# Nanobody variants against a bacterial RNA-binding S4 domain-containing protein

The target is a bacterial RNA-binding S4 domain-containing protein.

Target sequence: MNSVEHREIRLDQFLKVEGLVGTGGQAKLLIQAGEVLVNGQIETRRRRKLDPGDVVQWGVVRVVVAAPLEGTENRP

Starting nanobody, numbered sequentially along the chain: QLQLVESGGGLVQAGGSMRLSCAASRNIENYIMGWHRQAPGKQRELVAKIGFDLTNYADSVKGRFTISRDNTKNTVYLQMNSLKVEDTAVYYCAAKEPGGDFPYWGQGTQVTVSS

Predicted structure:
Amino acid sequence: MNSVEHREIRLDQFLKVEGLVGTGGQAKLLIQAGEVLVNGQIETRRRRKLDPGDVVQWGVVRVVVAAPLEGTENRP
Amino acid sequence: QLQLVESGGGLVQAGGSMRLSCAASRNIENYIMGWHRQAPGKQRELVAKIGFDLTNYADSVKGRFTISRDNTKNTVYLQMNSLKVEDTAVYYCAAKEPGGDFPYWGQGTQVTVSS
Repeated sequence: MNSVEHREIRLDQFLKVEGLVGTGGQAKLLIQAGEVLVNGQIETRRRRKLDPGDVVQWGVVRVVVAAPLEGTENRP
Repeated sequence: QLQLVESGGGLVQAGGSMRLSCAASRNIENYIMGWHRQAPGKQRELVAKIGFDLTNYADSVKGRFTISRDNTKNTVYLQMNSLKVEDTAVYYCAAKEPGGDFPYWGQGTQVTVSS
């Protein structure tokens, strides 16, 4: 079994990386206003750490946090 | 004060298409923009909303309507395809800051779908 290094991703970074907002400031506005759910609960902490399998949601739009890809540097 | 003005409504045959526009009096980049509609004798209902690049649709219009915006023109659009008689309503553009209810509304534009 390959050991995969887990990369920490915060909720604000996730929204930006997934293209759901254009900037970190936009992410902050949505999160702190209570517009975003994590696993069905309002999350107002923009630095909330996300784990693989977490569900990020705005209304009916939902995105599941993907498991990390197996390490590219450990590819044989 | 944010002012909103809708345009593009009118009469269209069932199965047809129509695009509504909503011009805002200032930059809308940080607003959640919505289209609502009110049919005669019905409550006003949210049709679609857009917050940054996130979109939501009412189930009754999903797959047929597309909300979009152009921040450089301070304009929000609603593309309506495969229109049905039940889509007949006054359509309102609305805006809010994240959180809360929509405090800013346009005057509405009539859409009439004939069979």

All structures and effects on binding are computed estimates, untested by experiment.

## Trial 1

In the binder's CDR2, this trial changes leucine 54 to lysine and threonine 55 to valine. Leu54 rests against target Leu20 and Trp58, while Thr55 grazes target Trp58 and Val61. Per the model, the pair probably boosts affinity greatly, and the variant becomes the incumbent.

Lys54 keeps leucine's partners and adds target Gly19 and Val61, Val55 stays peripheral, and binder Phe52 loses target Leu29. Lysine's longer reach may help, but neither replacement is tested alone.

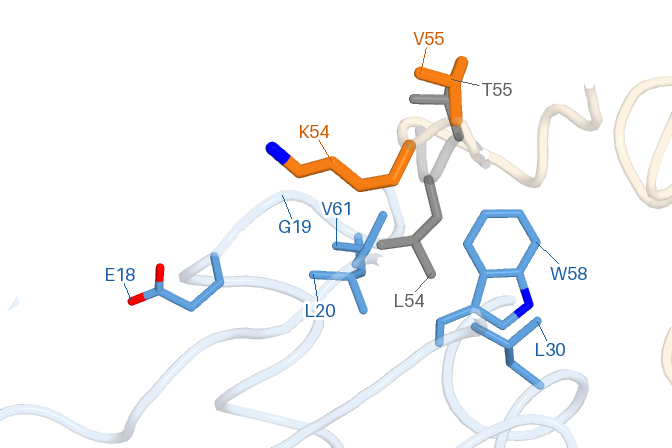
Leucine 54 to lysine and threonine 55 to valine, with old side chains gray, new ones orange, and target residues, including Leu20, Trp58 and Val61, blue. Here and below, any dashes link polar atoms that lie close in one sampled model; the description keeps to bonds found in a majority of the models.

## Trial 2

The binder's replacements are isoleucine 50 to phenylalanine and asparagine 56 to aspartate. Ile50 only brushes target Trp58, whereas Asn56 hydrogen-bonds to the target backbone at Trp58, Val60 and Val61. Provided both are present, the binder's hold is predicted to loosen sharply.

No reliable complex emerges. Aspartate lacks asparagine's hydrogen-bond donor and may repel backbone carbonyls, while phenylalanine could crowd the binder's own fold.

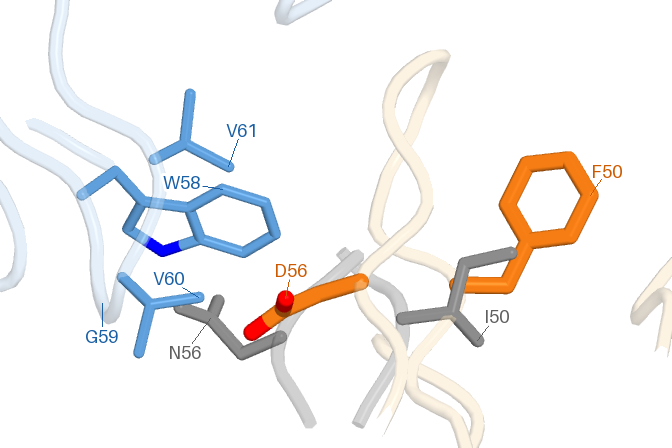
Asparagine 56 to aspartate and isoleucine 50 to phenylalanine, beside target Trp58 through Val61.

## Trial 3

CDR2 changes glycine 51 to isoleucine, aspartate 53 to arginine and lysine 54 back to leucine. Gly51 scarcely reaches target Trp58, Asp53 contacts target Leu20 through Gly22, and Lys54 meets target Gly19, Leu20, Trp58 and Val61. This variant's predicted affinity seems higher than the incumbent's, and all three replacements carry forward.

Ile51 lies against target Leu30 and Trp58, plausibly filling a hydrophobic gap. Arg53 keeps a backbone hydrogen bond with target Leu20 and touches target Gly19, which position 54 gives up. Lysine is evidently dispensable in this combination.

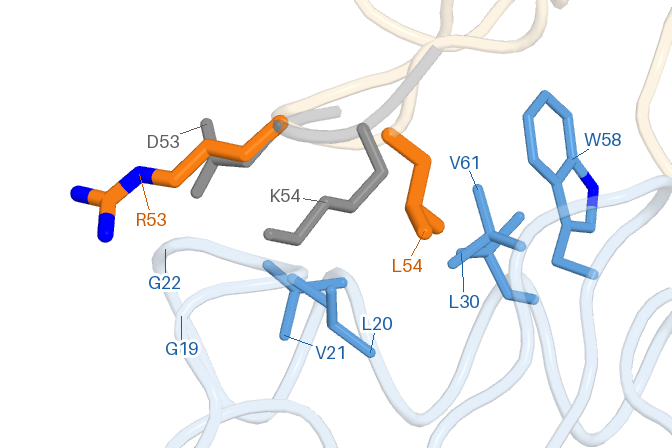
Lysine 54 to leucine and aspartate 53 to arginine, near target Gly19, Leu20 and Trp58.

## Trial 4

The binder changes leucine 54 to valine and, in CDR3, proline 98 to alanine. Leu54 contacts target Leu20, Trp58 and Val61, and Pro98 contacts target Leu29, Leu30 and Glu35. Per the model, the pair probably lowers affinity severely.

The variant cannot be placed with confidence. Both side chains shrink, which may thin the nonpolar packing in two loops at once.

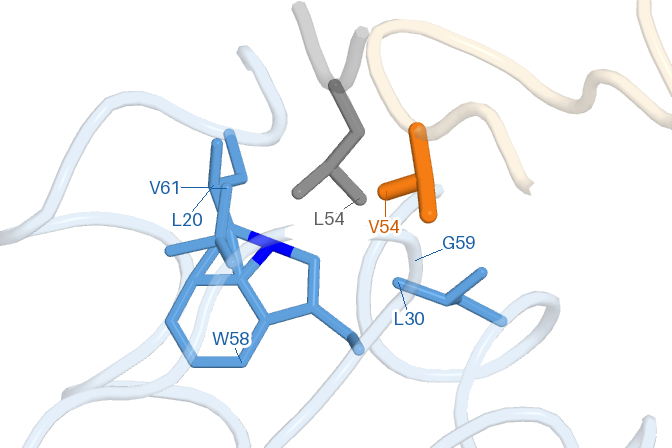
Leucine 54 to valine, among target Leu20, Trp58 and Val61.

## Trial 5

This trial changes binder phenylalanine 52 to isoleucine and glycine 99 to serine. Phe52 sits against target Val21 and helical Gln26, Leu29 and Leu30, while the Gly99 backbone hydrogen-bonds to target Glu35. With both in place, the binder's hold is expected to loosen greatly.

The binding geometry is uncertain. Isoleucine may cover the helix less well than a flat ring, and serine may disfavor a backbone shape that glycine allows.

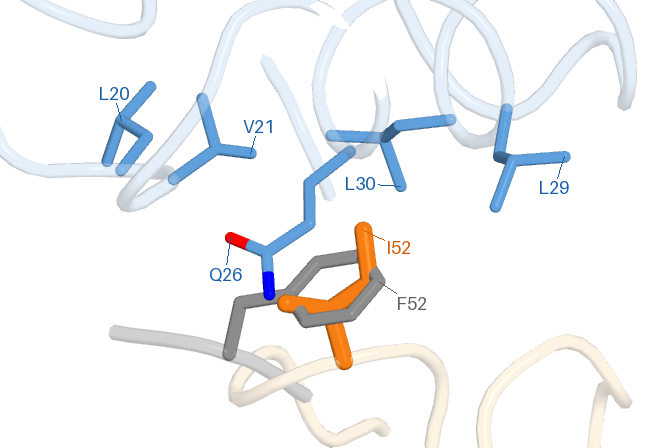
Phenylalanine 52 to isoleucine, facing target Val21, Gln26, Leu29 and Leu30.

## Trial 6

The binder changes asparagine 30 to tryptophan, arginine 53 to tryptophan and lysine 96 to histidine. Asn30, in CDR1, touches target Leu29, Arg53 meets target Gly19 and Leu20, and Lys96, in CDR3, forms a salt bridge with target Glu35. Modelled affinity appears far lower than the incumbent's.

Trp30 adds target Gly25 and Gln26, and Trp53 spans target Leu20 through Gly22, but His96 hardly reaches target Glu35. The lost salt bridge may outweigh the added aromatic contact, though its effect is not isolated.

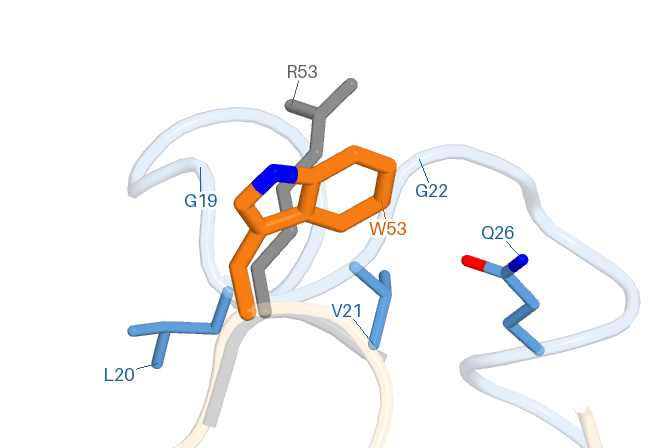
Arginine 53 to tryptophan, along target Gly19 through Gly22.

## Trial 7

The replacements are isoleucine 32 to lysine in CDR1 and glycine 99 to alanine in CDR3. Ile32 lies against target Glu35 and Trp58, and Gly99 bonds to that same glutamate. Per the model, affinity probably falls steeply.

No dependable arrangement is found. Despite the nearby acid, lysine may be costly to bury beside a tryptophan, and alanine may restrict CDR3.

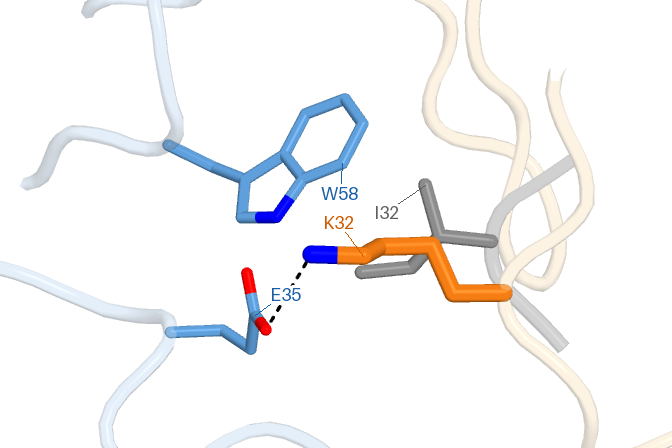
Isoleucine 32 to lysine, beside target Glu35 and Trp58.

## Trial 8

CDR2 changes lysine 49 to valine and isoleucine 51 to valine. Both original residues contact target Trp58, and Ile51 also meets target Leu30. Provided both valines are present, the binder's hold is predicted to loosen.

The valines keep those partners, but binder Ile32 loses target Trp58, and binder Asn56 loses its contact with target Gly59 and its hydrogen bond to target Val60. Shorter side chains may shift how the binder sits around the tryptophan.

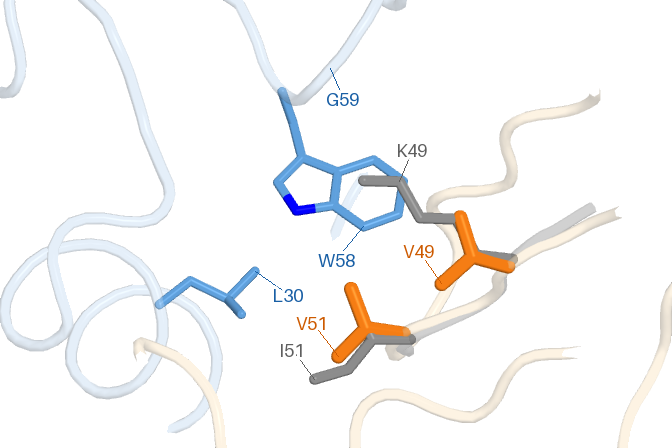
Isoleucine 51 to valine and lysine 49 to valine, near target Leu30, Trp58 and Gly59.

## Trial 9

The binder changes glutamate 29 to asparagine, asparagine 30 to valine and asparagine 56 to phenylalanine. Glu29 grazes target Gln26, Asn30 touches target Leu29, and Asn56 lines target Trp58 through Val60. Computed affinity seems far below the incumbent's.

Asn29 has no lasting contact, and Val30 retains target Leu29. Phe56 still meets target Gly59 and Val60, but loses target Trp58 and cannot hydrogen-bond to the backbone there, a likely cost.

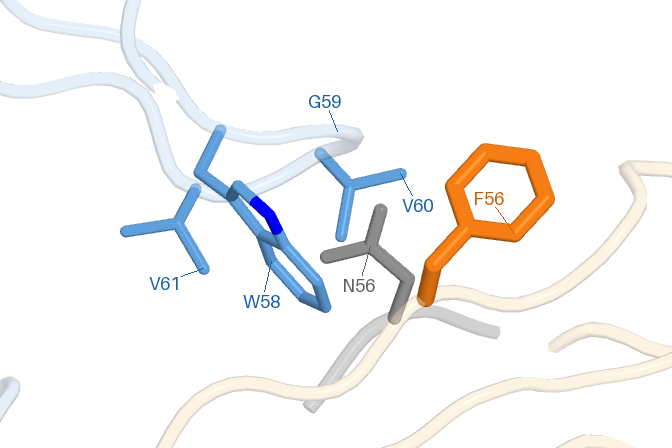
Asparagine 56 to phenylalanine, beside target Trp58 through Val61.

## Trial 10

This trial changes binder asparagine 30 to leucine, leucine 54 to tryptophan and glycine 99 to glutamate. Asn30 touches target Leu29, Leu54 meets target Leu20, Trp58 and Val61, and Gly99 bonds to target Glu35. Per the model, the set probably lowers affinity.

Leu30 keeps target Leu29, and Trp54 trades target Val61 for Leu15 and Gln57. Glu99 touches target Ala33, but both it and binder Pro98 lose target Glu35, perhaps through repulsion between the acids.

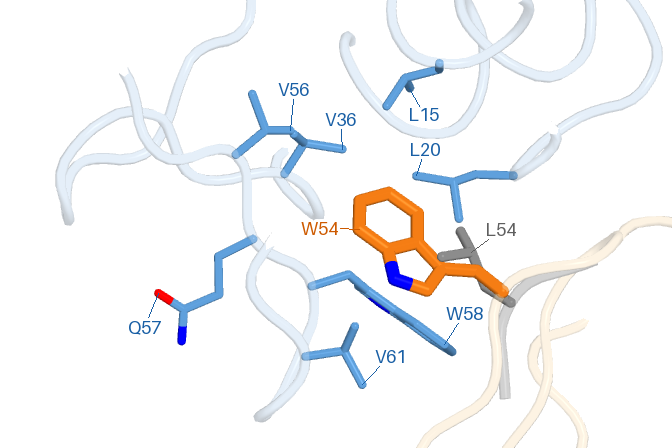
Leucine 54 to tryptophan, among target Leu15, Leu20, Gln57 and Trp58.

## Trial 11

The binder's replacements are isoleucine 32 to tyrosine and isoleucine 51 to tryptophan. Both isoleucines touch target Trp58, and they also meet target Glu35 and Leu30, respectively. With both rings present, the binder's hold is expected to loosen drastically.

The model settles on no clear complex. Two large aromatics may overfill the space around the target's tryptophan.

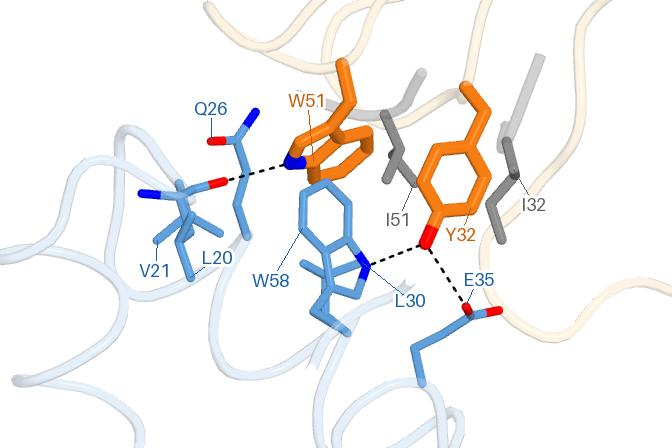
Isoleucine 51 to tryptophan and isoleucine 32 to tyrosine, near target Leu30, Glu35 and Trp58.

## Trial 12

The binder changes isoleucine 32 to phenylalanine, arginine 53 to histidine and asparagine 56 to arginine. Ile32 meets target Glu35 and Trp58, Arg53 target Gly19 and Leu20, and Asn56 target Trp58 through Val60. Predicted affinity appears much lower than the incumbent's.

New contacts cannot be assigned reliably. Phenylalanine may be too bulky, and arginine too long to reproduce asparagine's hydrogen bond.

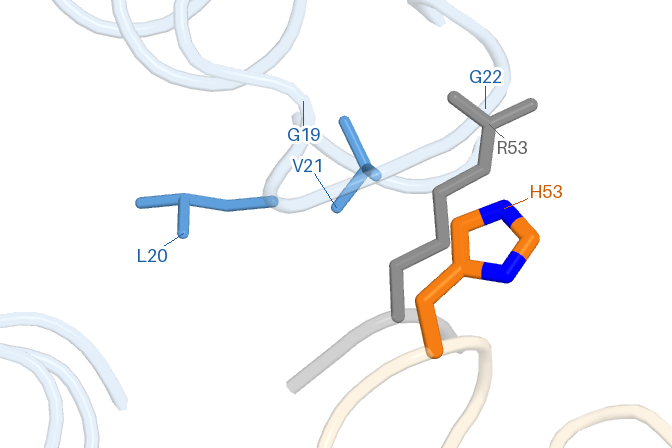
Arginine 53 to histidine, along target Gly19 through Gly22.

## Trial 13

This trial changes binder isoleucine 50 to proline, proline 98 to alanine and glycine 99 to aspartate. Ile50 skims target Trp58, Pro98 covers target Leu29 and Leu30, and both CDR3 residues engage target Glu35. Per the model, affinity probably drops sharply.

The placement is unresolved. Proline may distort the start of CDR2, alanine offers less surface, and aspartate could repel the target's glutamate.

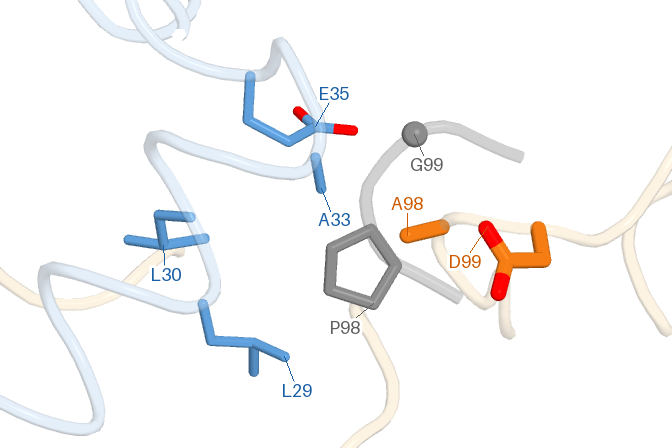
Proline 98 to alanine and glycine 99 to aspartate, overlaid on the incumbent's pose near target Leu29, Leu30 and Glu35.

## Trial 14

The binder changes isoleucine 51 to glycine, asparagine 56 to tryptophan and glycine 99 to arginine. Ile51 contacts target Leu30 and Trp58, while Asn56 and Gly99 hydrogen-bond to target Val60 and Glu35, respectively. Provided all three are present, the predicted hold loosens greatly.

No trustworthy complex results. The set plausibly removes hydrophobic packing while putting bulk at two hydrogen-bonding sites.

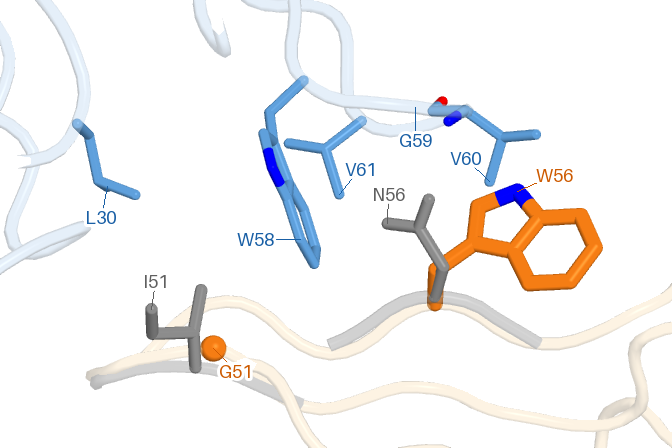
Asparagine 56 to tryptophan and isoleucine 51 to glycine, overlaid on the incumbent's pose near target Leu30, Trp58 and Val60.

## Trial 15

The binder's replacements are arginine 53 to glutamate and proline 98 to alanine. Arg53 touches target Gly19 and Leu20, and Pro98 target Leu29, Leu30 and Glu35. Modelled affinity seems far weaker than the incumbent's.

Glu53 keeps the backbone bond with target Leu20 but loses Gly19, and Ala98 retains only target Glu35. Uncovering the two helical leucines likely contributes.

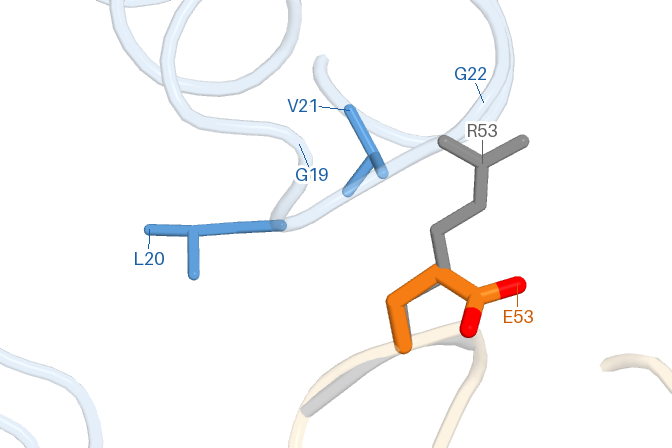
Arginine 53 to glutamate, beside target Gly19 through Gly22.

## Trial 16

The binder changes isoleucine 51 to threonine and glycine 99 to phenylalanine. Ile51 rests on target Leu30 and Trp58, and Gly99 bonds to target Glu35. Per the model, the pair probably lowers affinity by a wide margin.

The binding mode is unclear. Threonine brings a hydroxyl to a nonpolar patch, and phenylalanine may disturb the CDR3 backbone.

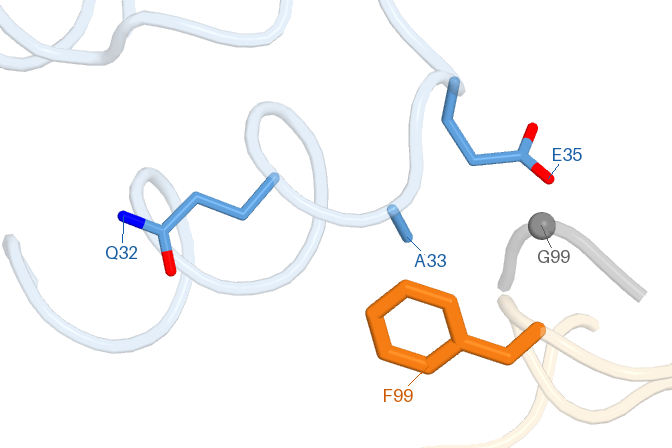
Glycine 99 to phenylalanine, near target Gln32, Ala33 and Glu35.

## Trial 17

This trial changes binder isoleucine 32 to tryptophan, lysine 49 to isoleucine and glycine 99 to valine. Ile32 and Lys49 touch target Trp58, while Ile32 and Gly99 engage target Glu35. With all three in place, the binder's hold is expected to loosen severely.

The model offers no firm placement. Added bulk and branching may crowd both target residues.

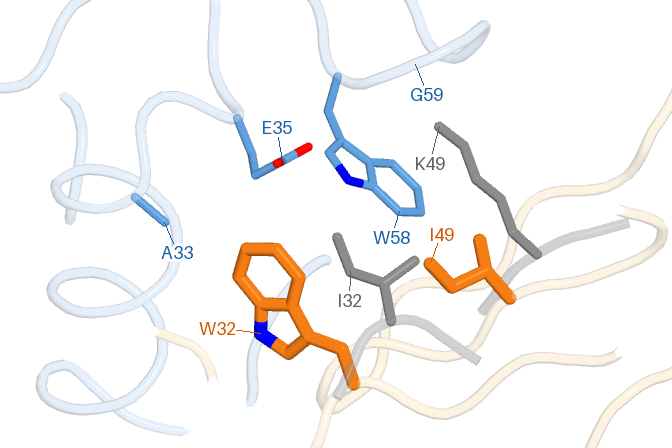
Isoleucine 32 to tryptophan and lysine 49 to isoleucine, beside target Glu35 and Trp58.

## Trial 18

The binder changes asparagine 30 to valine, leucine 54 to tyrosine and asparagine 56 to phenylalanine. Asn30 meets target Leu29, Leu54 target Leu20, Trp58 and Val61, and Asn56 target Trp58 through Val60. Computed affinity appears far lower than the incumbent's.

The interface is poorly defined. As in trial 9, Phe56 cannot supply the side-chain hydrogen bond, and a second ring nearby may add crowding.

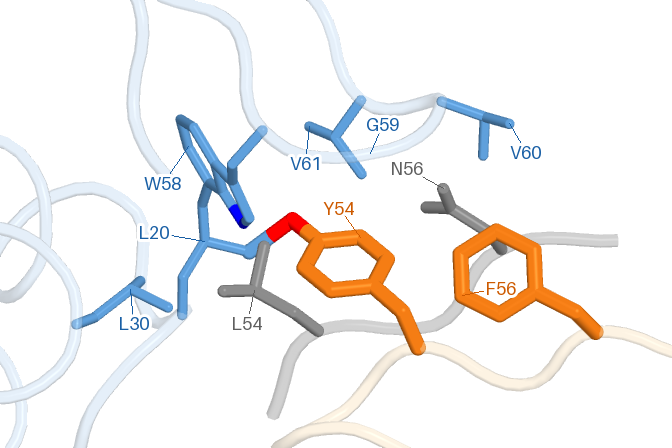
Leucine 54 to tyrosine and asparagine 56 to phenylalanine, near target Leu20 and Trp58 through Val61.

## Trial 19

CDR2 changes phenylalanine 52 to tyrosine and arginine 53 to tyrosine. Phe52 contacts target Val21, Gln26, Leu29 and Leu30, and Arg53 target Gly19 and Leu20. Per the model, the pair probably boosts affinity, and both carry forward.

Tyr52 keeps all those partners except target Leu29. Tyr53 preserves the backbone bond with target Leu20 and adds target Val21, while binder Glu29 gains a hydrogen bond to target Gln26. That bond and broader loop coverage may explain the gain, which cannot be assigned to either tyrosine.

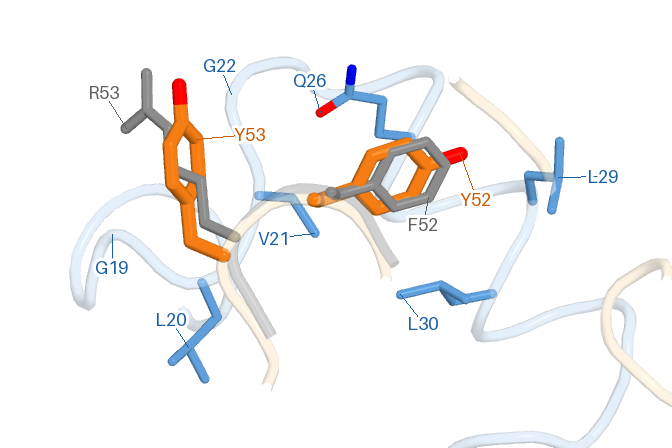
Phenylalanine 52 to tyrosine and arginine 53 to tyrosine, near target Leu20, Val21, Gln26 and Leu30.

## What the predictions favor

The best design is that of trial 19: QLQLVESGGGLVQAGGSMRLSCAASRNIENYIMGWHRQAPGKQRELVAKIIYYLVNYADSVKGRFTISRDNTKNTVYLQMNSLKVEDTAVYYCAAKEPGGDFPYWGQGTQVTVSS

It differs from the start by Ile51, Tyr52, Tyr53 and Val55, and is predicted to bind far better, through a confidently modelled interface.

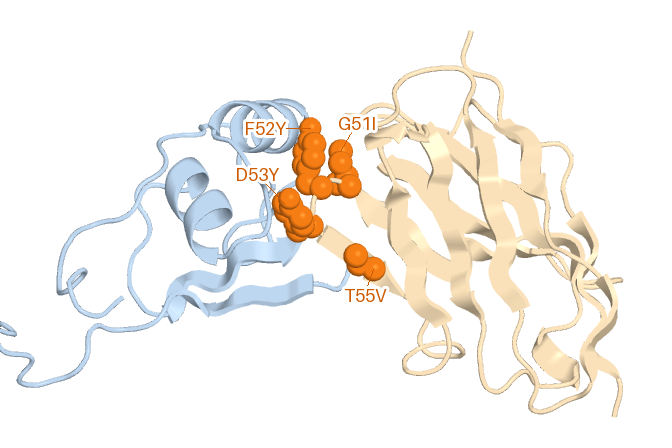
The final complex, with the target pale blue, the binder pale orange, and side chains that differ from the start as orange spheres.

Because every trial combines replacements, preferences at single positions are inferences. Around target Leu20, Leu30 and Trp58, the predictions favor medium aliphatic side chains, namely binder Ile32, Ile51 and Leu54, alongside Lys49. Lysine also serves at 54. They favor an aromatic ring at binder position 52 against the target helix, best paired with Tyr53, whose backbone bonds to target Leu20. Binder Pro98 covers the helical leucines.

The favored polar anchors are binder Asn56, bonding to the target backbone at Trp58 and Val60, and binder Lys96 and Gly99, both engaging target Glu35. The predictions argue against bulk or charge at binder position 32, shrinking 51 or 98, giving up the amide at 56 or the positive charge at 96, and adding a side chain at 99.